The starting design is a nanobody aimed at a DUF4936 family protein from Betaproteobacteria, or possibly one domain of it.

Target: MHPGRRRLFIYYRVDAARAQDALVEVGRMQAALCAHHAGLLAELLRRPGSTDSEVTVMETYMLDAPYGIDERLQAEIEDAAAQALAGWLCGARHVEVFEPCA

Starting nanobody: QVQLVESGGGSVQAGGSLRLSCAASGYTDSILLVAWFRQAPGKGDERVAVILTEDDTTNYADSVKGRFTISQDNAKNTVYLQMNSLKPEDTALYYCASQSLDSEGTLRHNWGQGTQVTVSS

Predicted structure:
């Protein structure tokens, strides 16, 4: 049994000229993940005031379950992202795990 | 600004059927997903069915699988929940929710106010 609720915060950059298309692909990926996993809540955010060249995107994931996003679901999300984001990323995809404070 | 309005709730005897409707208005962007949730007194929310609008992929809670069917009619901007073989345990407030993309690519979440379903023995 794992205490706390694991949540994912994932960020990366995409080319500003193609950002709208990238966000559509990520949104479709997130809808498919949510359809497959009851209780999965996904968000798609971007940094306001993007640069001329790049937009910073954040995906968030929470699961309504005691442990939250376990390692198996995290791997499933990353597999989906690798397919959806093939060729879109400027640099690395940063995956951060957080828990709610006490 | 997608707005969702549920209808079709009511009272029915166990074994009966109801069809719920979730009508979308203000539909200016792409709805990707519509789900039906229910909330019974003293219980948390349960997602009973979901449909992906692009390809009609569906998923169901085990508690309703084989009895409930989710479907859509794009011409009417409406998603349906056909509920058959109803049981008293299905008594709940049923509401629909959606995920949509606006014209700028922002993912938005919307939900309706709900429609009551009461199943008597």
């Amino acid at each position: 049994m794992h205490p706390g609720r694991r949540r994912l915060f994932i960020y990366y950059r995409v080319d500003a000229a193609r950002a709208q298309d990238a966000l559509v692909e990520v949104g479709r990926m997130q809808a498919a993940l949510c359809a497959h996993h009851a209780g999965l809540l996904a968000e798609l955010l971007r940094r306001p005031g993007s640069t001329d060249s790049e937009v910073t995107v954040m995906e968030t994931y929470m699961l309504d379950a005691p442990y939250g996003i376990d390692e198996r679901l995290q791997a499933e999300i990353e597999d989906a992202a690798a397919q959806a984001l093939a060729g879109w990323l400027c640099g690395a995809r940063h995956v951060e795990v957080f828990e709610p404070c006490a | 600004q997608v707005q969702l309005v549920e209808s079709g709730g009511g009272s029915v005897q166990a074994g009966g059927s109801l069809r719920l409707s979730c009508a979308a208005s203000g539909y200016t962007d792409s709805i990707l997903l519509v789900a039906w949730f229910r909330q019974a007194p003293g219980k948390g929310d349960e997602r009973v069915a979901v449909i992906l609008t692009e390809d009609d992929t569906t998923n169901y809670a085990d508690s309703v699988k084989g009895r409930f069917t989710i479907s859509q009619d794009n011409a009417k901007n409406t998603v349906y929940l056909q509920m058959n073989s109803l049981k008293p345990e299905d008594t709940a407030l049923y509401y629909c929710a959606s995920q949509s993309l606006d014209s700028e690519g922002t993912l938005r979440h919307n939900w309706g106010q709900g429609t009551q379903v009461t199943v008597s023995s």

Numbering runs sequentially along each chain, not by an antibody scheme. All structures and outcomes here are computed, so real binding may differ.

The nanobody sits mainly on a target helix running from Q20 to H36. Its L32 and L33 in CDR1, with V50 and L52 in CDR2, cover a patch around target A31 and A35. Framework R47 and CDR2's N59 hydrogen-bond to backbone near the helix's end, and E54 forms a salt bridge with target R28. CDR3 reaches target Q20 and V24 on the helix, and A42 and L44 on a neighbouring strand.

## Trial 1: L52->D

With L52->D in CDR2, predicted affinity decreases sharply. Leucine rests against target A31, A32 and A35, whereas the aspartate variant has no reliable pose. Alanine methyl groups offer a carboxylate no partner, so burying a charge here is probably costly.

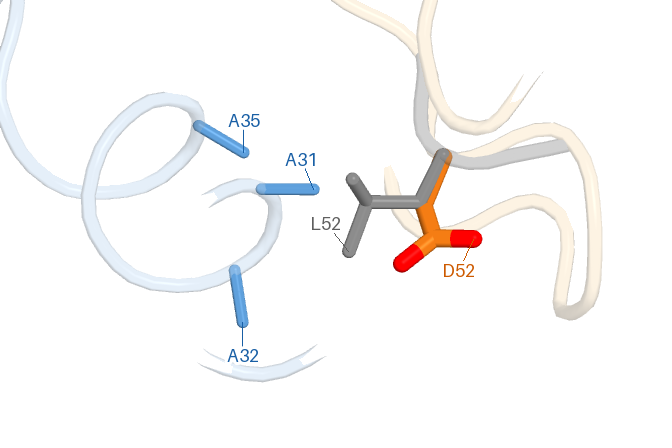
L52->D, laid onto the earlier design's pose, beside target A31, A32 and A35, with the old side chain gray, the new one orange and target residues blue. These views use one predicted model apiece and draw its polar contacts as dashes; the text follows the consensus of the predictions, so the two can differ.

## Trial 2: H109->Y

H109->Y in CDR3 leaves the ranking about the same. Histidine hydrogen-bonds to the backbone of target A42, and so does tyrosine. Either polar ring seems able to serve this strand, and H109 stays.

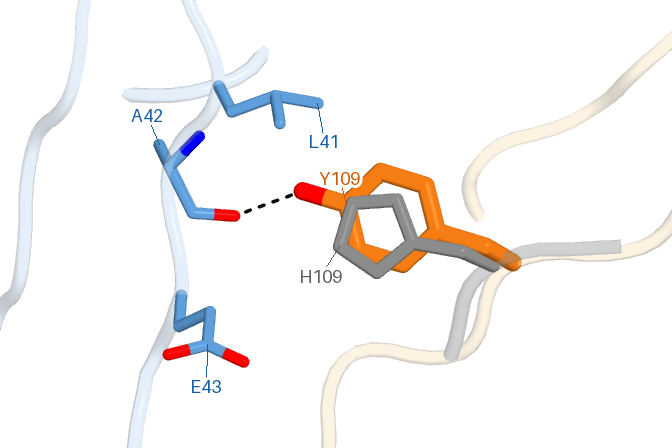
H109->Y near target L41, A42 and E43.

## Trial 3: G105->P

G105->P in CDR3 makes the modelled interaction much stronger. Glycine only grazes target Q20, L23 and L44. Proline packs against Q20 and L23, and its backbone hydrogen-bonds to target R46. The ring adds nonpolar surface and probably steadies the loop in a useful shape. This becomes the best design so far.

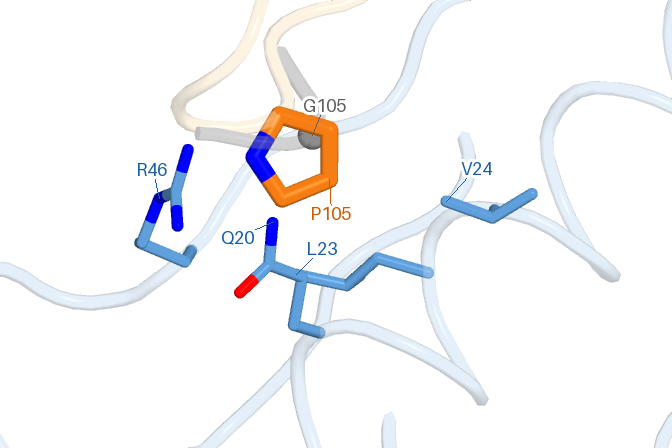
G105->P with target Q20, L23, V24 and R46.

## Trial 4: L33->Q

L33->Q in CDR1 ranks far lower than the best design so far. Leucine's packing on target A31, C34 and A35 gives way to a hydrogen bond with the A31 backbone. Binder L32, L52 and L107 also lose contact with target G27, A31 and L44, respectively. The new bond appears to be poor compensation for a close nonpolar fit.

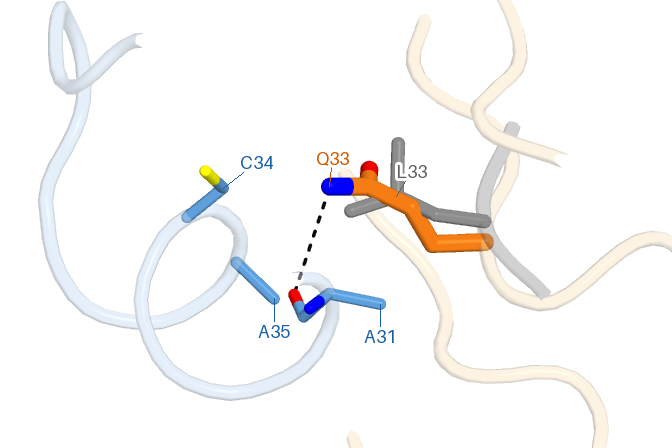
L33->Q beside target A31, C34 and A35.

## Trial 5: S103->A

Predicted affinity holds roughly steady with S103->A in CDR3. This residue hydrogen-bonds to target Q20 through its backbone, which alanine does too. The serine hydroxyl looks dispensable, but removing it gains nothing, so S103 remains.

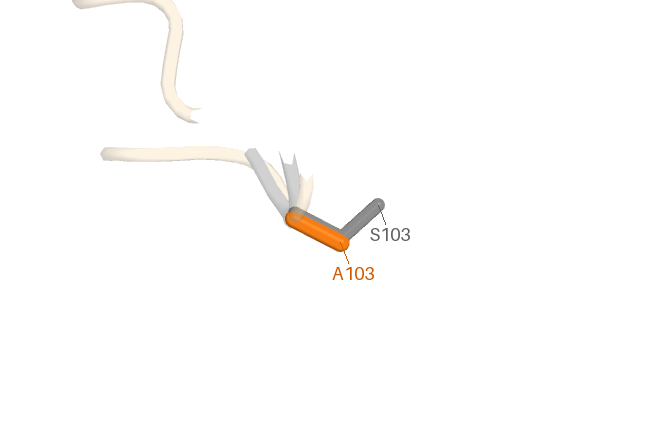
S103->A, with no target residue close enough to draw.

## Trial 6: L52->M

The L52->M variant underperforms badly in silico. Methionine touches target A31, A32 and A35 just as leucine does, but binder L32 loses target G27 and binder L33 loses target C34. The longer, unbranched side chain may disturb how CDR1 sits, suggesting that hydrophobicity alone is not enough here.

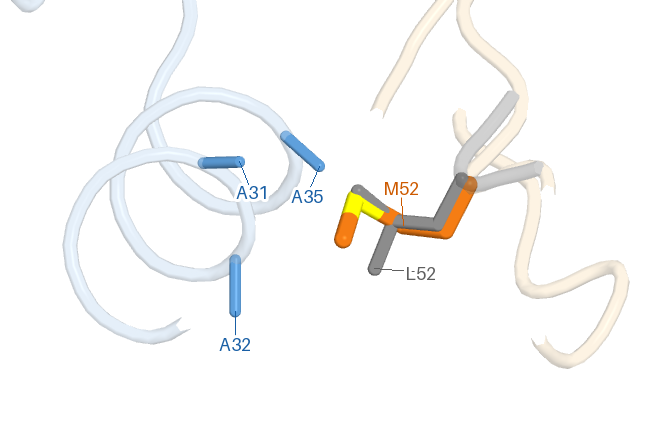
L52->M against target A31, A32 and A35.

## Trial 7: P105->Y

With P105->Y, the modelled interaction gets weaker. Tyrosine keeps the packing on target Q20 and L23, adds V24 and hydrogen-bonds to Q20, while binder L107 picks up target E43. However, the backbone bonds from position 105 to target R46 and from binder S103 to Q20 disappear. Loop geometry may matter more than extra side-chain contact.

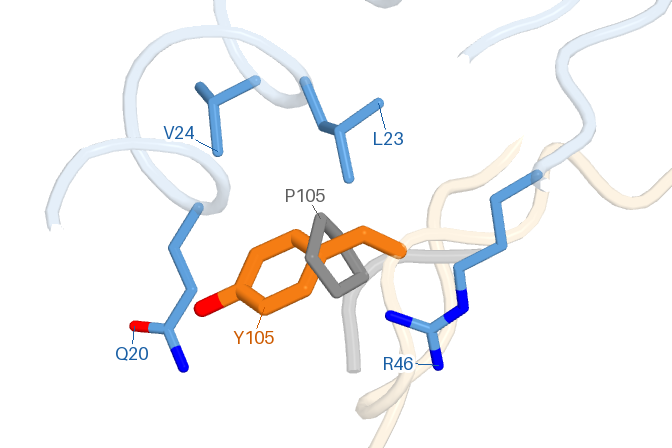
P105->Y among target Q20, L23, V24 and R46.

## Trial 8: P105->K

P105->K brings a large decrease in predicted affinity. Lysine lies along target Q20, L23 and V24, but the same backbone bonds are lost, and binder L32 comes off target R28. Besides giving up proline's rigidity, the mutation puts a positive charge near a greasy patch and target R46, which may explain the steeper fall.

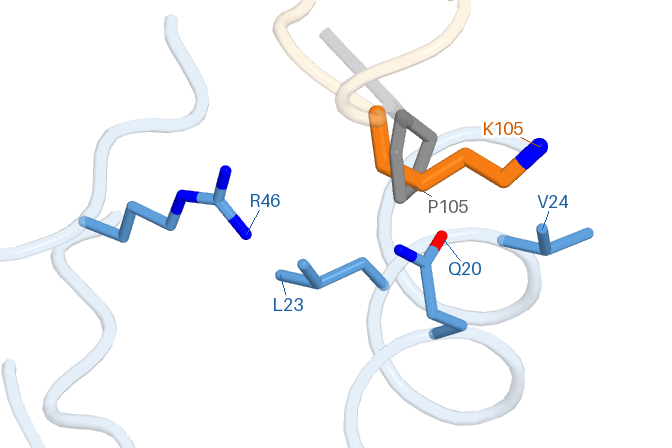
P105->K near target Q20, L23, V24 and R46.

## Trial 9: E104->A

The design ranks much lower with E104->A in CDR3. Glutamate and alanine both merely brush target Q20 and R46, so the direct contacts do not explain this. Elsewhere, binder L32 loses target G27 and binder L107 loses target L44. Glutamate might support the loop or attract R46 at a distance.

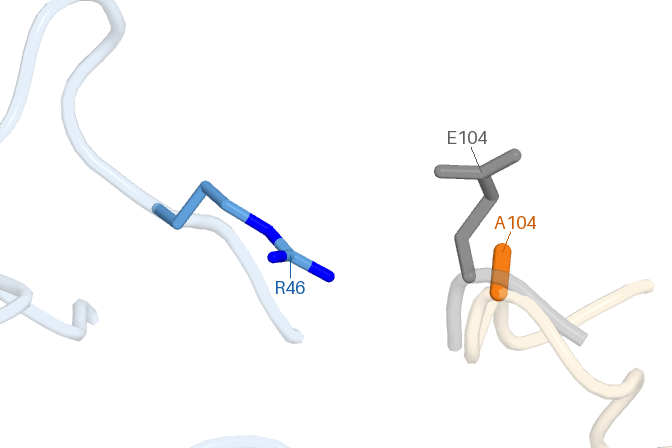
E104->A next to target R46.

## Trial 10: Q99->M

Q99->M in CDR3 outperforms the best design so far in silico. Glutamine packs only against target C34, while methionine also reaches Q30 and A31. A flexible, nonpolar side chain plausibly suits this stretch of helix better than an amide. The mutation is carried forward alongside P105, which now also touches target V24.

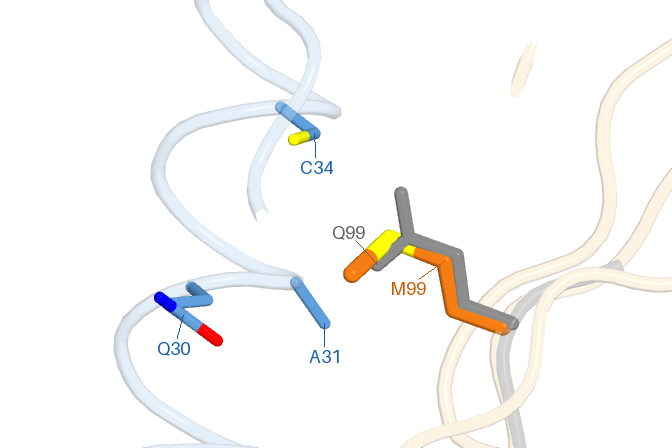
Q99->M beside target Q30, A31 and C34.

## Trial 11: P105->Q

Predicted affinity decreases with P105->Q. Glutamine keeps proline's packing on target Q20, L23 and V24, and binder L107 gains target E43. Yet the backbone bond to target R46 goes, as do binder S103's bond to Q20 and binder L32's contact with target R28. Covering the same surface apparently cannot replace proline's hold on the backbone.

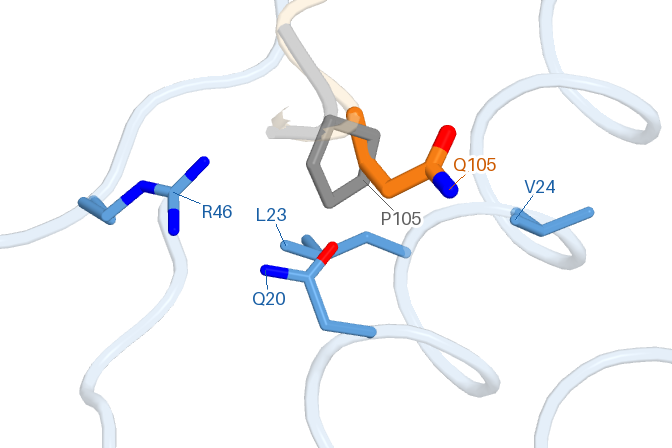
P105->Q with target Q20, L23, V24 and R46.

## Trial 12: L52->F

L52->F ranks far below the best design so far. Leucine's fit over target A31, A32 and A35 is replaced by a complex that cannot be modelled with confidence. The aromatic ring may be too bulky. With aspartate and methionine also faring poorly, this spot seems to select for leucine's shape.

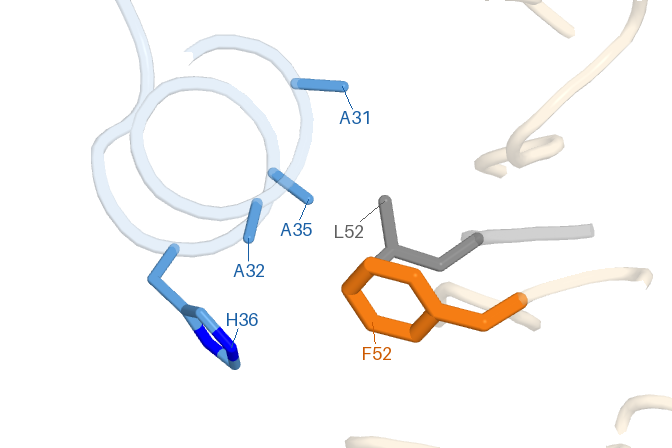
L52->F near target A31, A32, A35 and H36.

## Trial 13: E54->Y

E54->Y in CDR2 weakens the modelled interaction. The salt bridge with target R28 becomes a hydrogen bond to that residue's backbone, and binder P105 loses target V24. A neutral ring cannot balance arginine's charge, which is the likely reason glutamate does better.

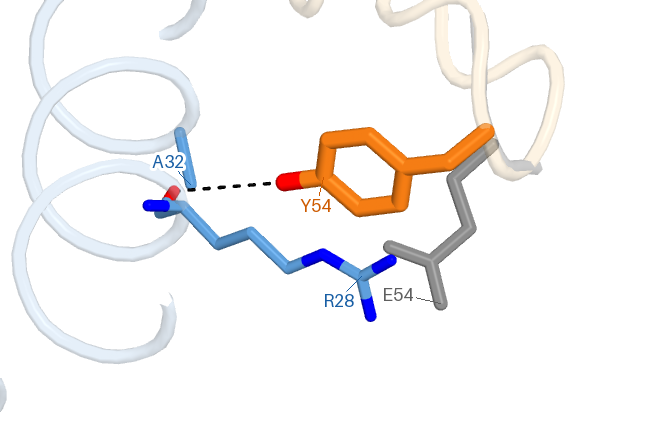
E54->Y beside target R28 and A32.

## Trial 14: L107->F

With L107->F in CDR3, the design underperforms by a wide margin in silico. Leucine packs against target L44, whereas phenylalanine meets E43 instead. Binder P105 also loses target V24 and its backbone bond to target R46. The larger ring appears to shift the loop, trading a leucine pairing for a less suitable polar neighbour.

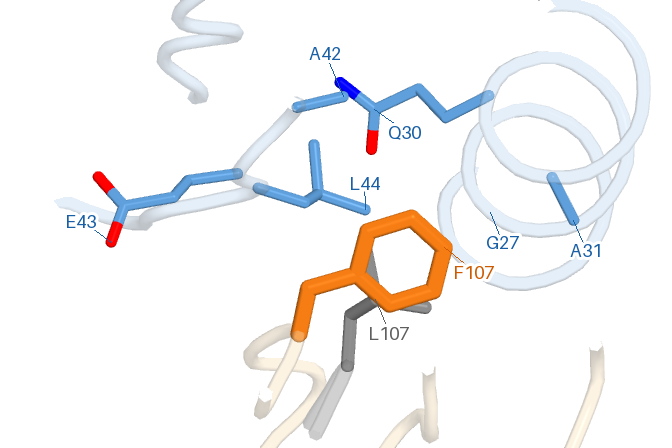
L107->F among target G27, Q30, A31, A42, E43 and L44.

## Trial 15: S103->A

S103->A, now in the design carrying M99, ranks about level with the best design so far. The backbone bond to target Q20 persists, and binder E104 adds its own backbone bond to Q20 without clear benefit. The hydroxyl again seems unimportant, and serine is retained.

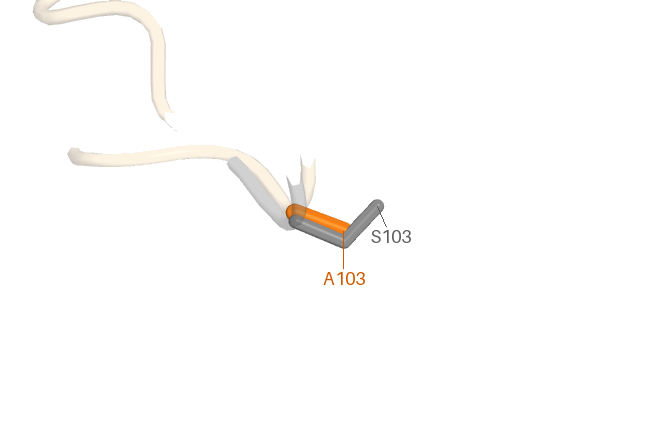
S103->A, with no target residue near enough to be shown.

## Trial 16: L32->H

Predicted affinity drops steeply with L32->H in CDR1. Leucine lies over target G27, R28 and A31, while the histidine variant yields no trustworthy binding pose. Glycine and alanine leave a shallow, nonpolar surface that probably accepts an aliphatic side chain more readily than a polar ring.

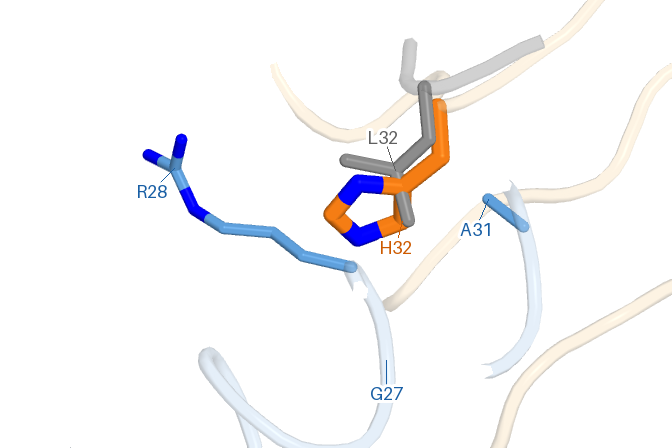
L32->H against target G27, R28 and A31.

## Trial 17: L33->Y

The modelled interaction gets much weaker with L33->Y. Tyrosine keeps leucine's contacts with target A31 and C34 but misses A35, and binder M99 loses target Q30. Like glutamine, it is more polar than leucine and differently shaped, so a compact hydrophobic residue looks best suited here.

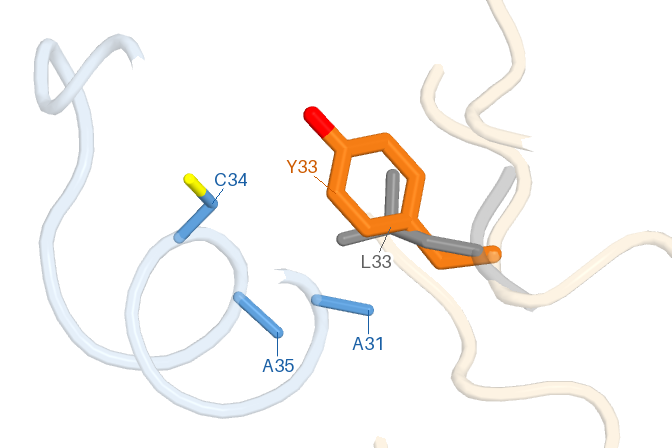
L33->Y next to target A31 and C34, with A35 also drawn.

## Trial 18: P105->L

P105->L ranks lower than the best design so far. Leucine still covers target Q20, L23 and V24, the backbone bond to target R46 passes to binder E104, and binder L107 gains target E43. Meanwhile, binder L32, L101 and S103 lose their links to target R28, V24 and Q20, respectively. Since leucine is also nonpolar, proline's advantage probably lies in its shape.

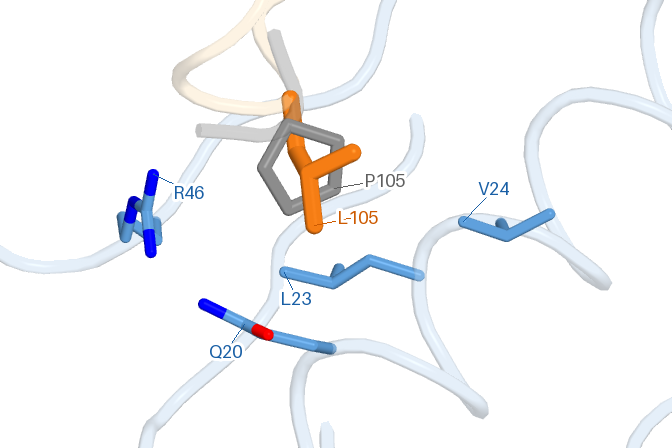
P105->L beside target Q20, L23, V24 and R46.

## Trial 19: P105->W

The P105->W variant underperforms in silico. Tryptophan packs against target Q20 and L23, but lacks proline's V24 contact and backbone bond to R46. Binder E54 gains packing on target R28, while binder L32 loses it. Binder S103's bond to Q20 vanishes, as with every replacement of this proline, again suggesting a change in how the loop sits.

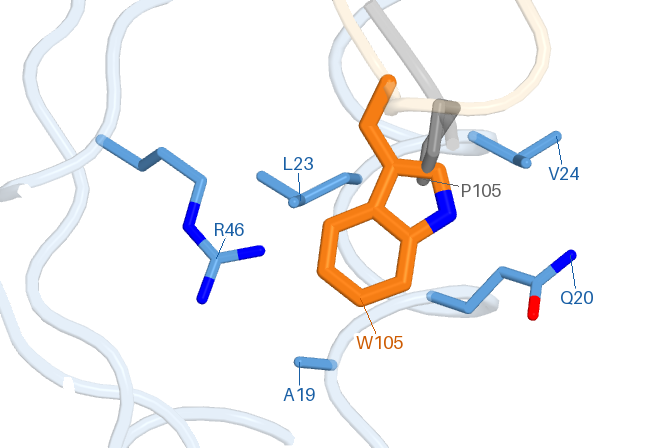
P105->W among target A19, Q20, L23, V24 and R46.

## The best design overall

The best design carries G105->P and Q99->M. It ranks far higher than the start, and its interface is predicted with confidence.

Final nanobody: QVQLVESGGGSVQAGGSLRLSCAASGYTDSILLVAWFRQAPGKGDERVAVILTEDDTTNYADSVKGRFTISQDNAKNTVYLQMNSLKPEDTALYYCASMSLDSEPTLRHNWGQGTQVTVSS

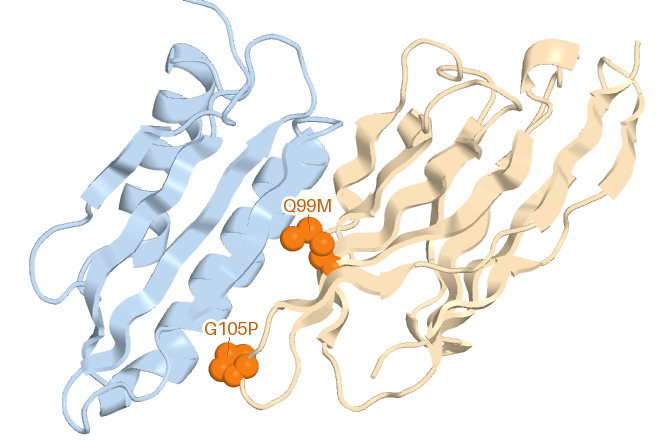
The whole final complex, with the target pale blue, the binder pale orange and the side chains that differ from the start as orange spheres.

## What this target wants

The predictions favor close, nonpolar coverage of the target helix from G27 to A35. That means leucine at binder positions 32, 33 and 52, with methionine at 99 extending the coverage to target Q30. Every charged, polar or aromatic replacement tried at those leucines is strongly disfavored, as is methionine at 52.

In CDR3, they favor proline at 105, against target Q20, L23 and V24 with its backbone bonded to R46, and leucine rather than phenylalanine at 107, against target L44. Glutamate is preferred at binder 54, opposite target R28, and at 104, where its role is less clear. Position 103 accepts serine or alanine, and 109 histidine or tyrosine. Binder R47, V50, N59 and L101 also contact the target but are untested.

Overall, the modelled results argue against extra bulk or polarity on the alanine-rich patch, and against buying side-chain contacts at the cost of CDR3's backbone hydrogen bonds.